HypA nanobody: how side-chain changes in the binding loops affect predicted binding

The surface in question is a mixed one: the side of a helix near the start of the chain, next to strands rich in isoleucine, with lysines and a glutamate around the greasy part. It belongs to the archaeal hydrogenase maturation factor HypA, a protein that helps deliver nickel to hydrogenase enzymes. The binder is a nanobody, which reaches this surface with all three of its binding loops (CDRs). Structures and outcomes here all come from a structure prediction model, and nothing was measured in an assay.

Target, HypA: MHDAVIAKSILRDLEQYGSIKKAYLEIGELFGIEPDHLLEHLKEVSDIEFDVVQSKSEVICKDCKFKGQANITMRMHDFVLYDCPKCGSSVEVIKGDKIIIVKVEK
Starting nanobody: EVQLVESGGGLVQPGGSLRLSCTASGMSGKIDRMGWYRQAPGNQRELAATITDRGRIKYADSVKGRFTISRDKNTVYLQMNSLKPEDTAVYYCHLLYRRSIGIAFAYWGQGTQVTVSS

The two are predicted to dock like this:
Amino acid sequence: MHDAVIAKSILRDLEQYGSIKKAYLEIGELFGIEPDHLLEHLKEVSDIEFDVVQSKSEVICKDCKFKGQANITMRMHDFVLYDCPKCGSSVEVIKGDKIIIVKVEK
Amino acid sequence: EVQLVESGGGLVQPGGSLRLSCTASGMSGKIDRMGWYRQAPGNQRELAATITDRGRIKYADSVKGRFTISRDKNTVYLQMNSLKPEDTAVYYCHLLYRRSIGIAFAYWGQGTQVTVSS
Repeated sequence: MHDAVIAKSILRDLEQYGSIKKAYLEIGELFGIEPDHLLEHLKEVSDIEFDVVQSKSEVICKDCKFKGQANITMRMHDFVLYDCPKCGSSVEVIKGDKIIIVKVEK
Repeated sequence: EVQLVESGGGLVQPGGSLRLSCTASGMSGKIDRMGWYRQAPGNQRELAATITDRGRIKYADSVKGRFTISRDKNTVYLQMNSLKPEDTAVYYCHLLYRRSIGIAFAYWGQGTQVTVSS
């Protein structure tokens, strides 16, 4: 399952910090996982406390030069479809397509 | 362990220039982006400039035309020209670093003071 693979990857990457009590995650709105679903998987396999927030995207449209939040047209289980809210063209993502481990607490 | 080493801050007169540098080391993955954020007393930390692994650059409106960001491998530079008292702040190197596709880590330097005063 995509969510379980992502959860395992996060936990493996957190090992570099040693023993931790809490981690703060930022999930870009264009990343294809729902925050609540990720949190459920993380709780199943770890005693670490997680603070998970979703963040807005920032995109640039080369066709009409729009810069701002992407227009999300569909949210699937594994991915998000999006375009330029002004003209509907494809956009370049500046931010909002990643999970960021912002900080940890020991 | 990832480490960021910053240098180049100091005291300058209005209209002066400074060049900041920040070198990242201890990485086993890829740099997603590097940049500079700044924090004046009493304010929140704000972006000054950032450069992505593909070379896309973003500047805060307040520094456009005066600051230039560049990167050479694991070192990011900020050339700050035409400095104003409003640029006085602690400047933090920022690294967004990834080991896996889609998952990144934020790292911050210790900060370097830039003071613009006559």

Numbering is sequential along each chain. In the starting design, CDR3 did most of the work. The backbones of G102, A104 and A106 hydrogen-bonded with the backbones of the target's I99 and I101, while F105 packed against the target's D13, Y17 and I101, I103 against S9, and L96 against I100. In CDR1, D32 formed a salt bridge with the target's K98, and R33 hydrogen-bonded to the backbone of I94. In CDR2, R56 paired with the target's E92, and K58 with its E58. Each mutant below was built on the working design, meaning the best one so far.

The first mutant combined D32N in CDR1 with A104M in CDR3. It is predicted to weaken binding, so the starting design remained the working design. D32 had paired with the target's K98, and asparagine has no charge to offer that lysine. The modelled pose was too uncertain to show what either new side chain did, and the pair cannot be split.

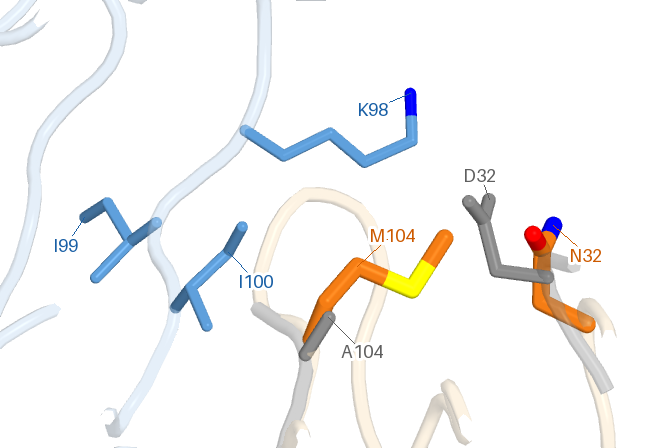
Close-up of D32N and A104M, with the old side chains in gray, the new ones in orange and the target's K98, I99 and I100 in blue. Here and below, any dashes link polar atoms that lie close in one sampled model; the text follows the consensus of the predictions, so the two can differ.

A104L put a different side chain at the same CDR3 position, this time alone. This mutant is more likely to bind, by the model, and became the working design. L104 kept the backbone hydrogen bonds with the target's I99 and I101 and added packing on K98 and I100. A likely reason is that leucine gives this greasy strand an apolar partner that alanine is too small to provide. The salt bridge between D32 and K98 was lost along the way.

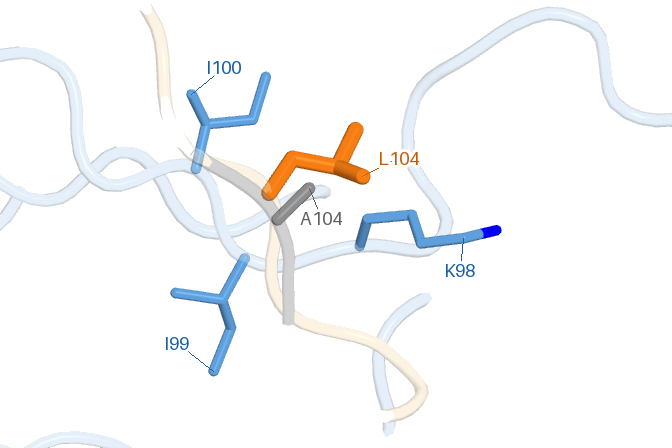
Close-up of A104L beside the target's K98, I99 and I100.

R33F replaced a charged CDR1 side chain with an aromatic ring. The model predicts a large loss of binding, and the working design stayed as it was. R33 had hydrogen-bonded to the backbone of the target's I94, which phenylalanine's side chain cannot do. The ring's bulk may matter as well, but no reliable pose came out to settle it.

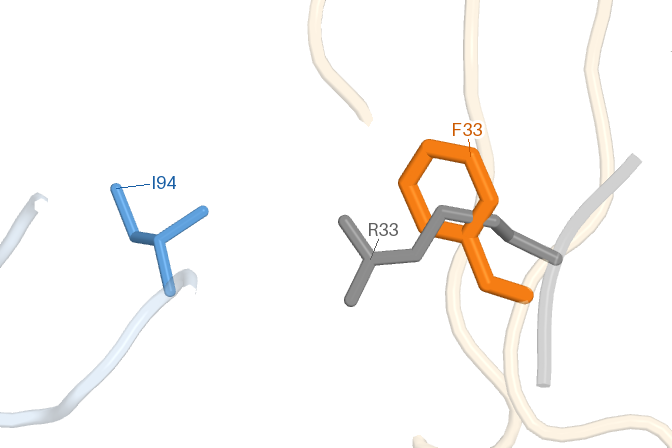
Close-up of R33F near the target's I94.

L96F enlarged an apolar CDR3 side chain that lay close to the target's I100 with only slight contact. Binding is again predicted to be much weaker, and the substitution was dropped. Both residues are apolar, so the ring's size and shape are the likelier problem, though the pose was too unsure to confirm it.

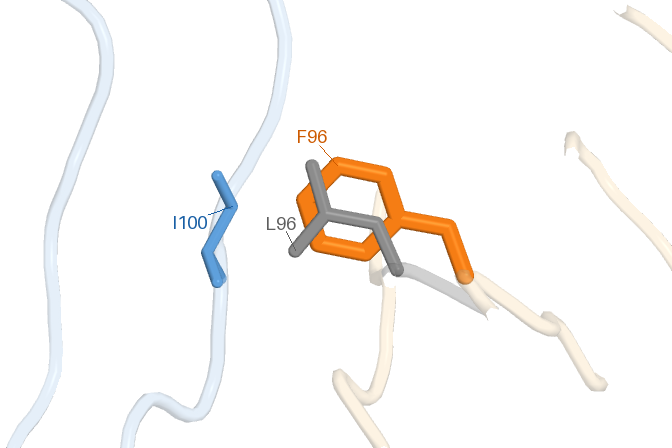
Close-up of L96F near the target's I100.

The next mutant paired R99L with L104G, both in CDR3. It is far less likely to bind, by the model, and was not kept. R99 had packed on the target's D13 and Q16, and L104 on K98 and I100. Glycine has no side chain to pack with, which would fit the loss, but the pair alone does not show which change did the harm.

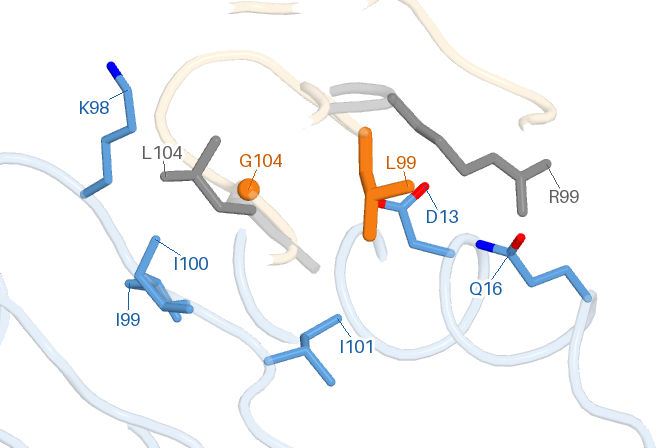
Close-up of R99L and L104G, with the target's D13, Q16, K98, I99, I100 and I101.

R99L was then made by itself, with L104 intact. This mutant is predicted to strengthen binding and became the working design, which points to L104G as the damaging half of the previous pair. L99 still packed on the target's D13 but let go of Q16. Leucine may simply cost less to bury than a charged arginine; the contacts at this position do not show a clear gain.

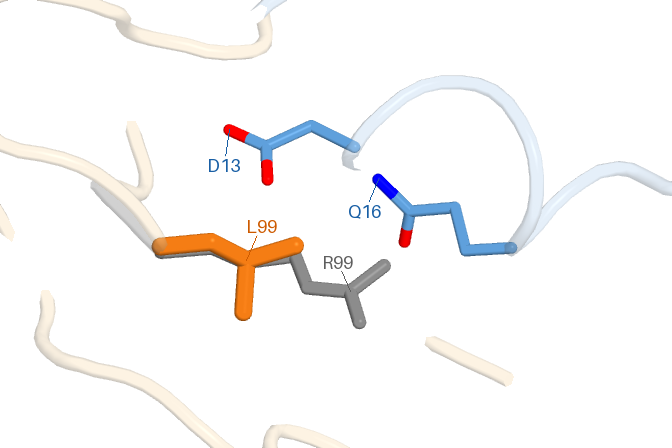
Close-up of R99L beside the target's D13 and Q16.

D32E kept the negative charge in CDR1 and lengthened the side chain. Binding is predicted to weaken, so D32 stayed. Both the old and the new residue made only slight contact with the target's K98, and R56 lost its packing on E92. Since the charge is unchanged, the extra length is the obvious suspect, but the contacts explain little.

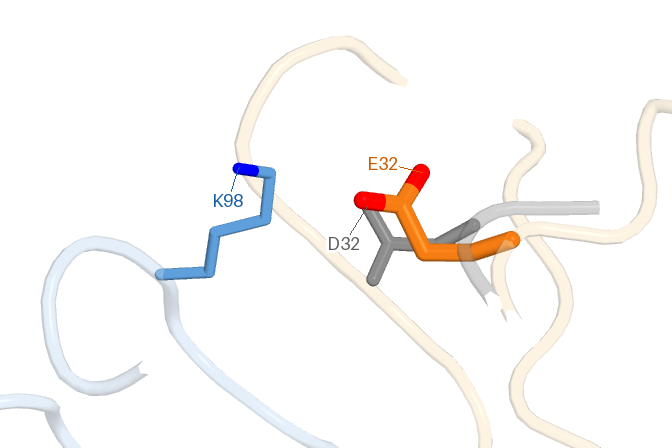
Close-up of D32E near the target's K98.

K58N swapped a CDR2 lysine for a shorter, neutral residue. By the model this mutant is more likely to bind, and it became the working design. The lysine's salt bridge with the target's E58 disappeared, and N58 hydrogen-bonded to the target's K67 instead. A neutral polar group probably suits a neighboring lysine better than a second positive charge does.

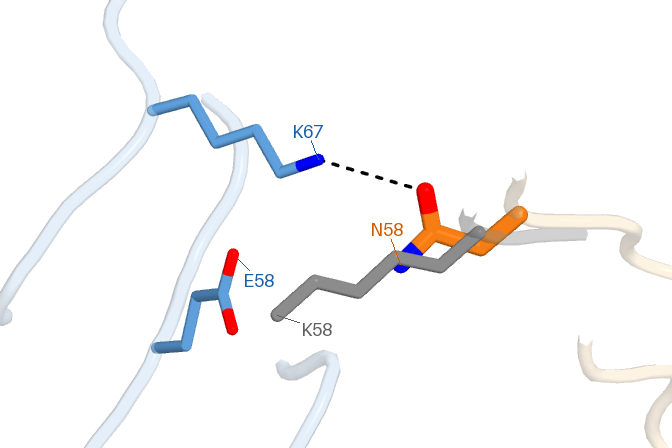
Close-up of K58N, with the target's E58 and K67.

F105W placed a larger aromatic residue in CDR3. The substitution is predicted to weaken binding and was not carried forward. W105 touched more of the target than F105 had, adding D13 and L14 to Y17, I101 and V104. More contact did not mean better predicted binding here, perhaps because the bigger ring is harder to accommodate.

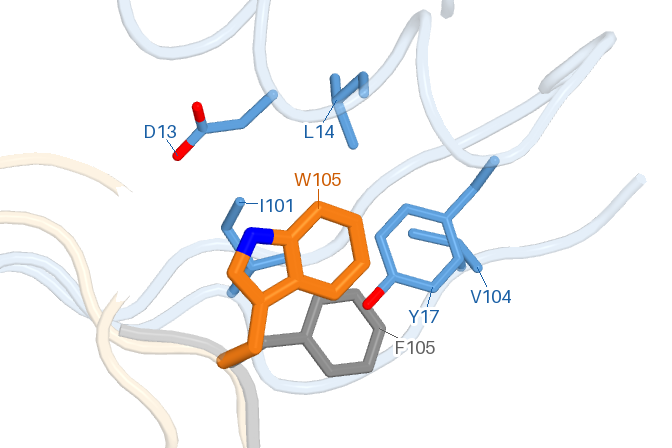
Close-up of F105W, with the target's D13, L14, Y17, I101 and V104.

L104M exchanged one apolar CDR3 side chain for another of similar size. The predicted loss was large, and L104 stayed. M104 kept the backbone hydrogen bonds with the target's I99 and I101 and still packed on K98, but no longer on I100. The position seems to depend on side-chain shape as well as greasiness.

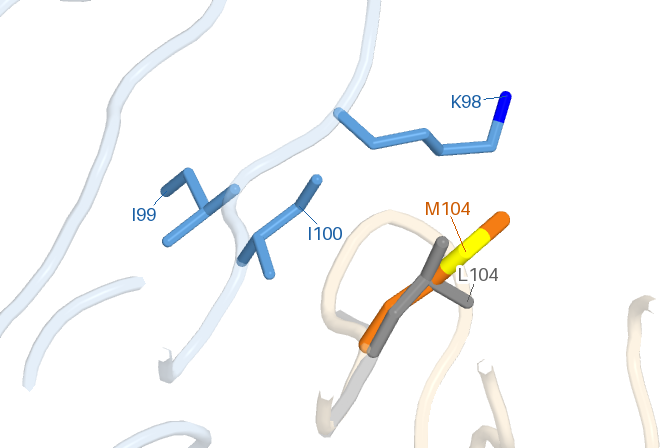
Close-up of L104M beside the target's K98, I99 and I100.

Another double mutant joined R56L in CDR2 to Y107V at the end of CDR3. It is predicted to strengthen binding, and both substitutions entered the working design. On paper they gave up a good deal: R56's salt bridge with the target's E92, and Y107's hydrogen bond to Y17. In return, Y97 hydrogen-bonded to the target's Q16, and both Y97 and L99 packed on it. The direct contacts do not explain the gain, and neither substitution can be credited alone.

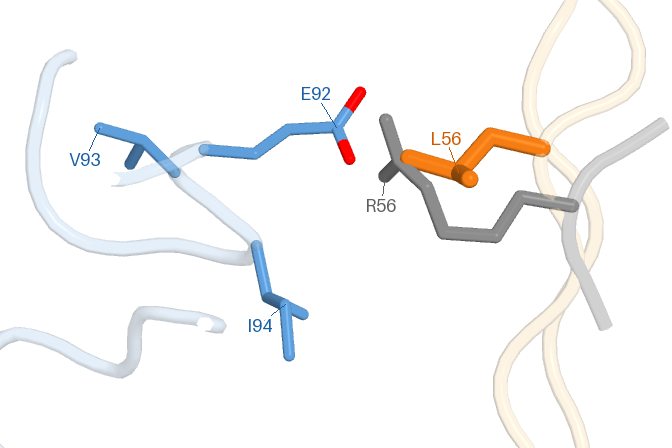
Close-up of R56L, with the target's E92, V93 and I94.

A106E added a negative charge in CDR3. Predicted binding was about the same, and the working design was left alone. The backbone hydrogen bonding with the target's I101 continued, which may be why the side chain mattered so little. The binder's first residue, E1, also gained a salt bridge with the target's K106.

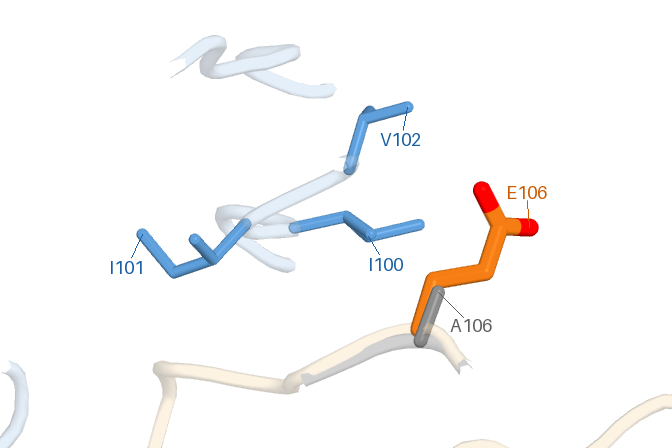
Close-up of A106E, with the target's I100, I101 and V102.

R33S returned to the CDR1 arginine with a small polar residue. The model saw no real difference, so R33 remained. S33 had no lasting contact with the target, meaning the arginine's hydrogen bond to the backbone of I94 could be lost at little predicted cost. That makes the ring itself a better explanation for the failure of R33F.

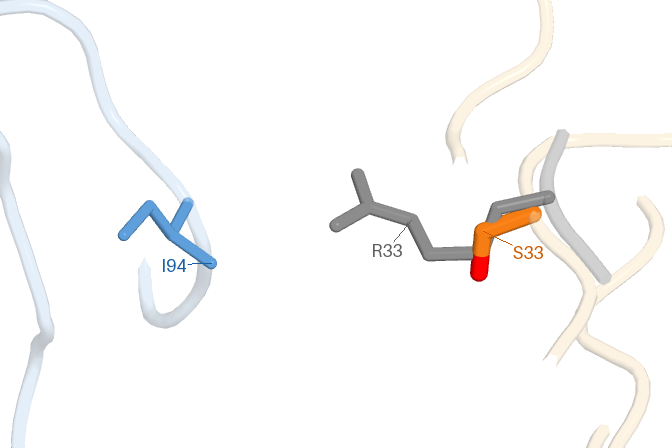
Close-up of R33S near the target's I94.

L104K and F105Q together made two neighboring CDR3 positions polar. This mutant is far less likely to bind, by the model, and was dropped. L104 had packed on the target's K98 and I100, and F105 on D13, Y17 and I101. A lysine facing K98 would bring like charges together, a plausible part of the problem, but the pose was unreliable and the two effects cannot be separated.

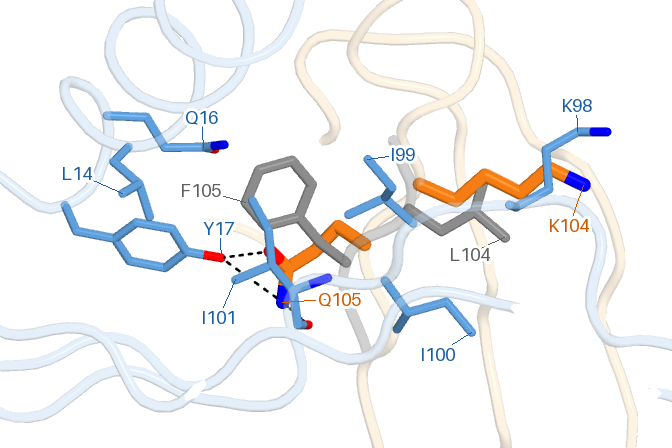
Close-up of L104K and F105Q, with the target's L14, Q16, Y17, K98, I99, I100 and I101.

R33W in CDR1 was tried with N58S in CDR2. The pair is predicted to weaken binding, and the working design did not change. W33 made only slight contact with the target's I94. S58 kept the hydrogen bond to K67 but lost N58's packing on I94. A bulky ring at 33 may again be unwelcome, though the smaller residue at 58 could share the blame.

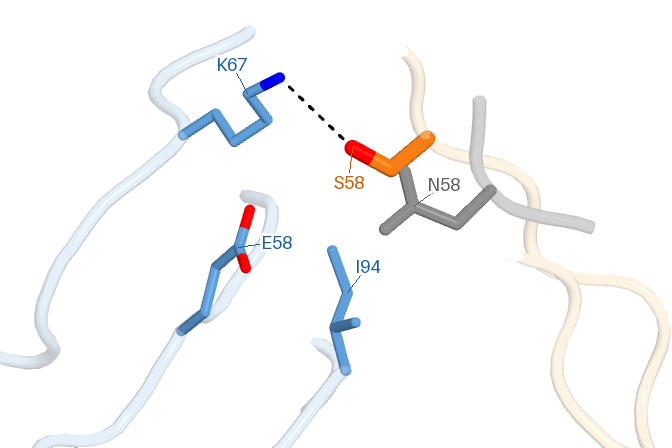
Close-up of N58S, with the target's E58, K67 and I94.

F105R was combined with A106E, the latter already seen alone. Predicted binding barely moved, and neither substitution was adopted. R105 packed on the target's I101 and hydrogen-bonded to Y17 and to the backbones of I101 and V102. These polar contacts may make up for the lost aromatic packing.

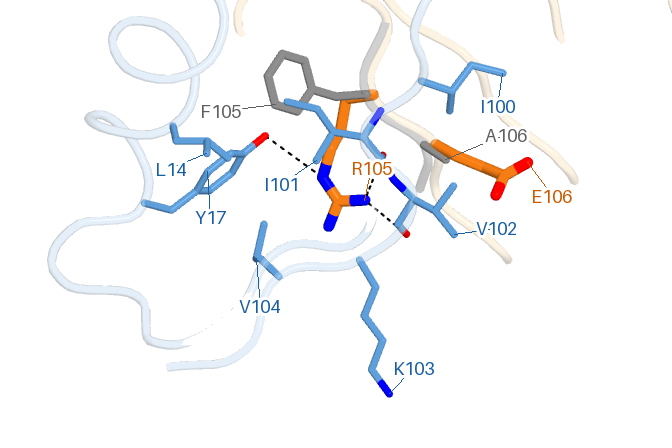
Close-up of F105R and A106E, with the target's L14, Y17, I100, I101, V102, K103 and V104.

Y97S and G102S put two serines into CDR3. The model predicts much weaker binding, and the working design stood. S97 lost the tyrosine's hydrogen bond to, and packing on, the target's Q16. S102 packed on F31 and kept the backbone hydrogen bond with I99. Serine is too small to replace tyrosine's contacts, which may account for part of the loss, but the pair leaves the shares unknown.

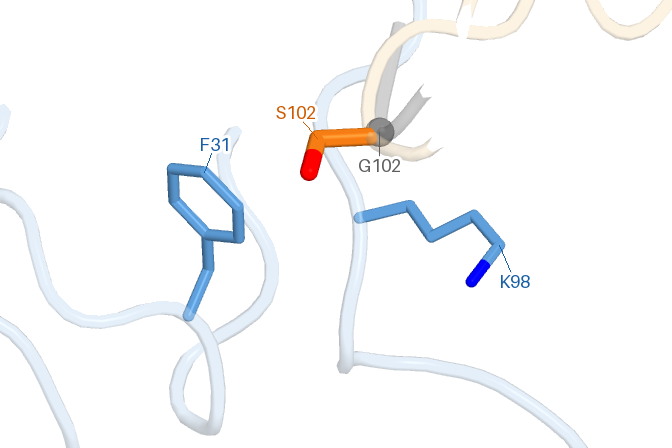
Close-up of G102S, with the target's F31 and K98.

F105M replaced the CDR3 phenylalanine with a flexible apolar residue. It came out level with the working design, which was kept. M105 still packed on the target's Y17 and I101 but not on D13. Keeping an apolar side chain against I101 was apparently enough.

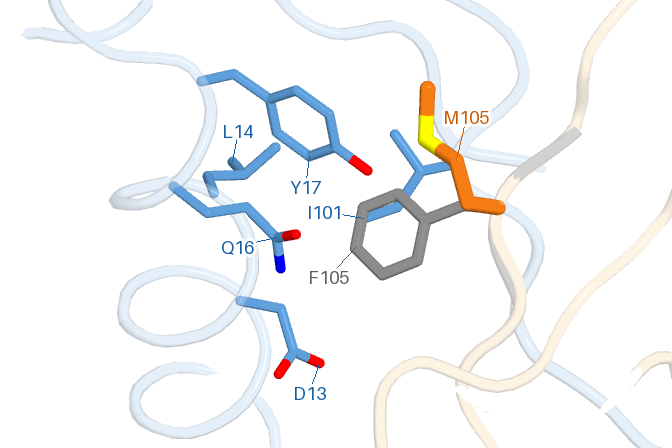
Close-up of F105M, with the target's D13, L14, Q16, Y17 and I101.

G29H in CDR1 and T52F in CDR2 filled two positions that had made no lasting contact with the target. Together they are predicted to strengthen binding, and both were carried forward. H29 hydrogen-bonded to the target's Q16, and F52 packed on I94, a natural match between apolar side chains. R54 also gained a hydrogen bond to the backbone of V93, and L56 packed on E92. How the benefit divides between the two is unknown.

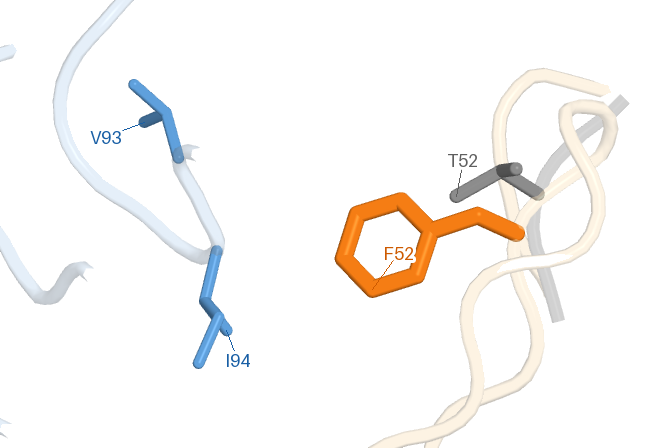
Close-up of T52F, with the target's V93 and I94.

That mutant is the best design overall, with a large predicted improvement over the start. It carries G29H, T52F, R56L, K58N, R99L, A104L and Y107V.

Final nanobody: EVQLVESGGGLVQPGGSLRLSCTASGMSHKIDRMGWYRQAPGNQRELAATIFDRGLINYADSVKGRFTISRDKNTVYLQMNSLKPEDTAVYYCHLLYRLSIGILFAVWGQGTQVTVSS

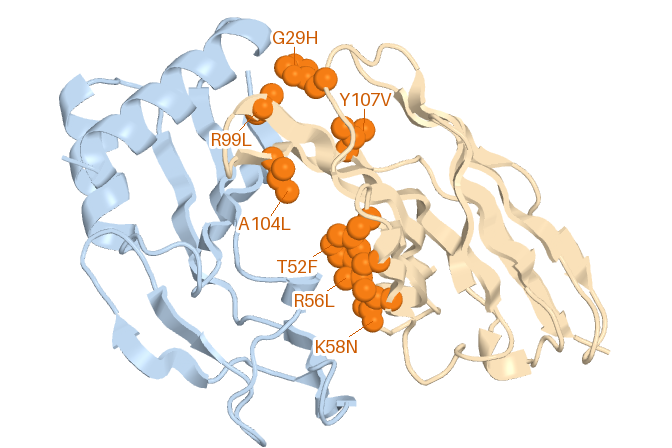
The whole final complex, with the target in pale blue, the binder in pale orange and the side chains that differ from the start as orange spheres.

What the predictions favor on this target is, first, a CDR3 that pairs its backbone with I99 and I101 and places a leucine at 104 against K98 and I100. Alanine was weaker there, methionine and glycine were much worse, and lysine failed in a pair. Backbone pairing alone is not enough, since L104M kept it and still lost. Position 96 also favors leucine over phenylalanine, and 99 favors leucine over arginine.

Position 105 is more forgiving: phenylalanine and methionine were level, arginine held up alongside A106E, and tryptophan was worse. Position 106 tolerated glutamate. At 33, arginine or serine will do, but large aromatic rings are best avoided. Aspartate is the safer choice at 32, since glutamate was worse and asparagine lost only as part of a pair.

Around K67, a neutral hydrogen-bonding side chain such as N58 is preferred to lysine. Near I94, the aromatic F52 looks useful, with H29 reaching Q16, though those two were only tested together. The same caution applies to L56 with V107, which helped as a pair, and to Y97 and G102, which are best left alone until each is tested separately.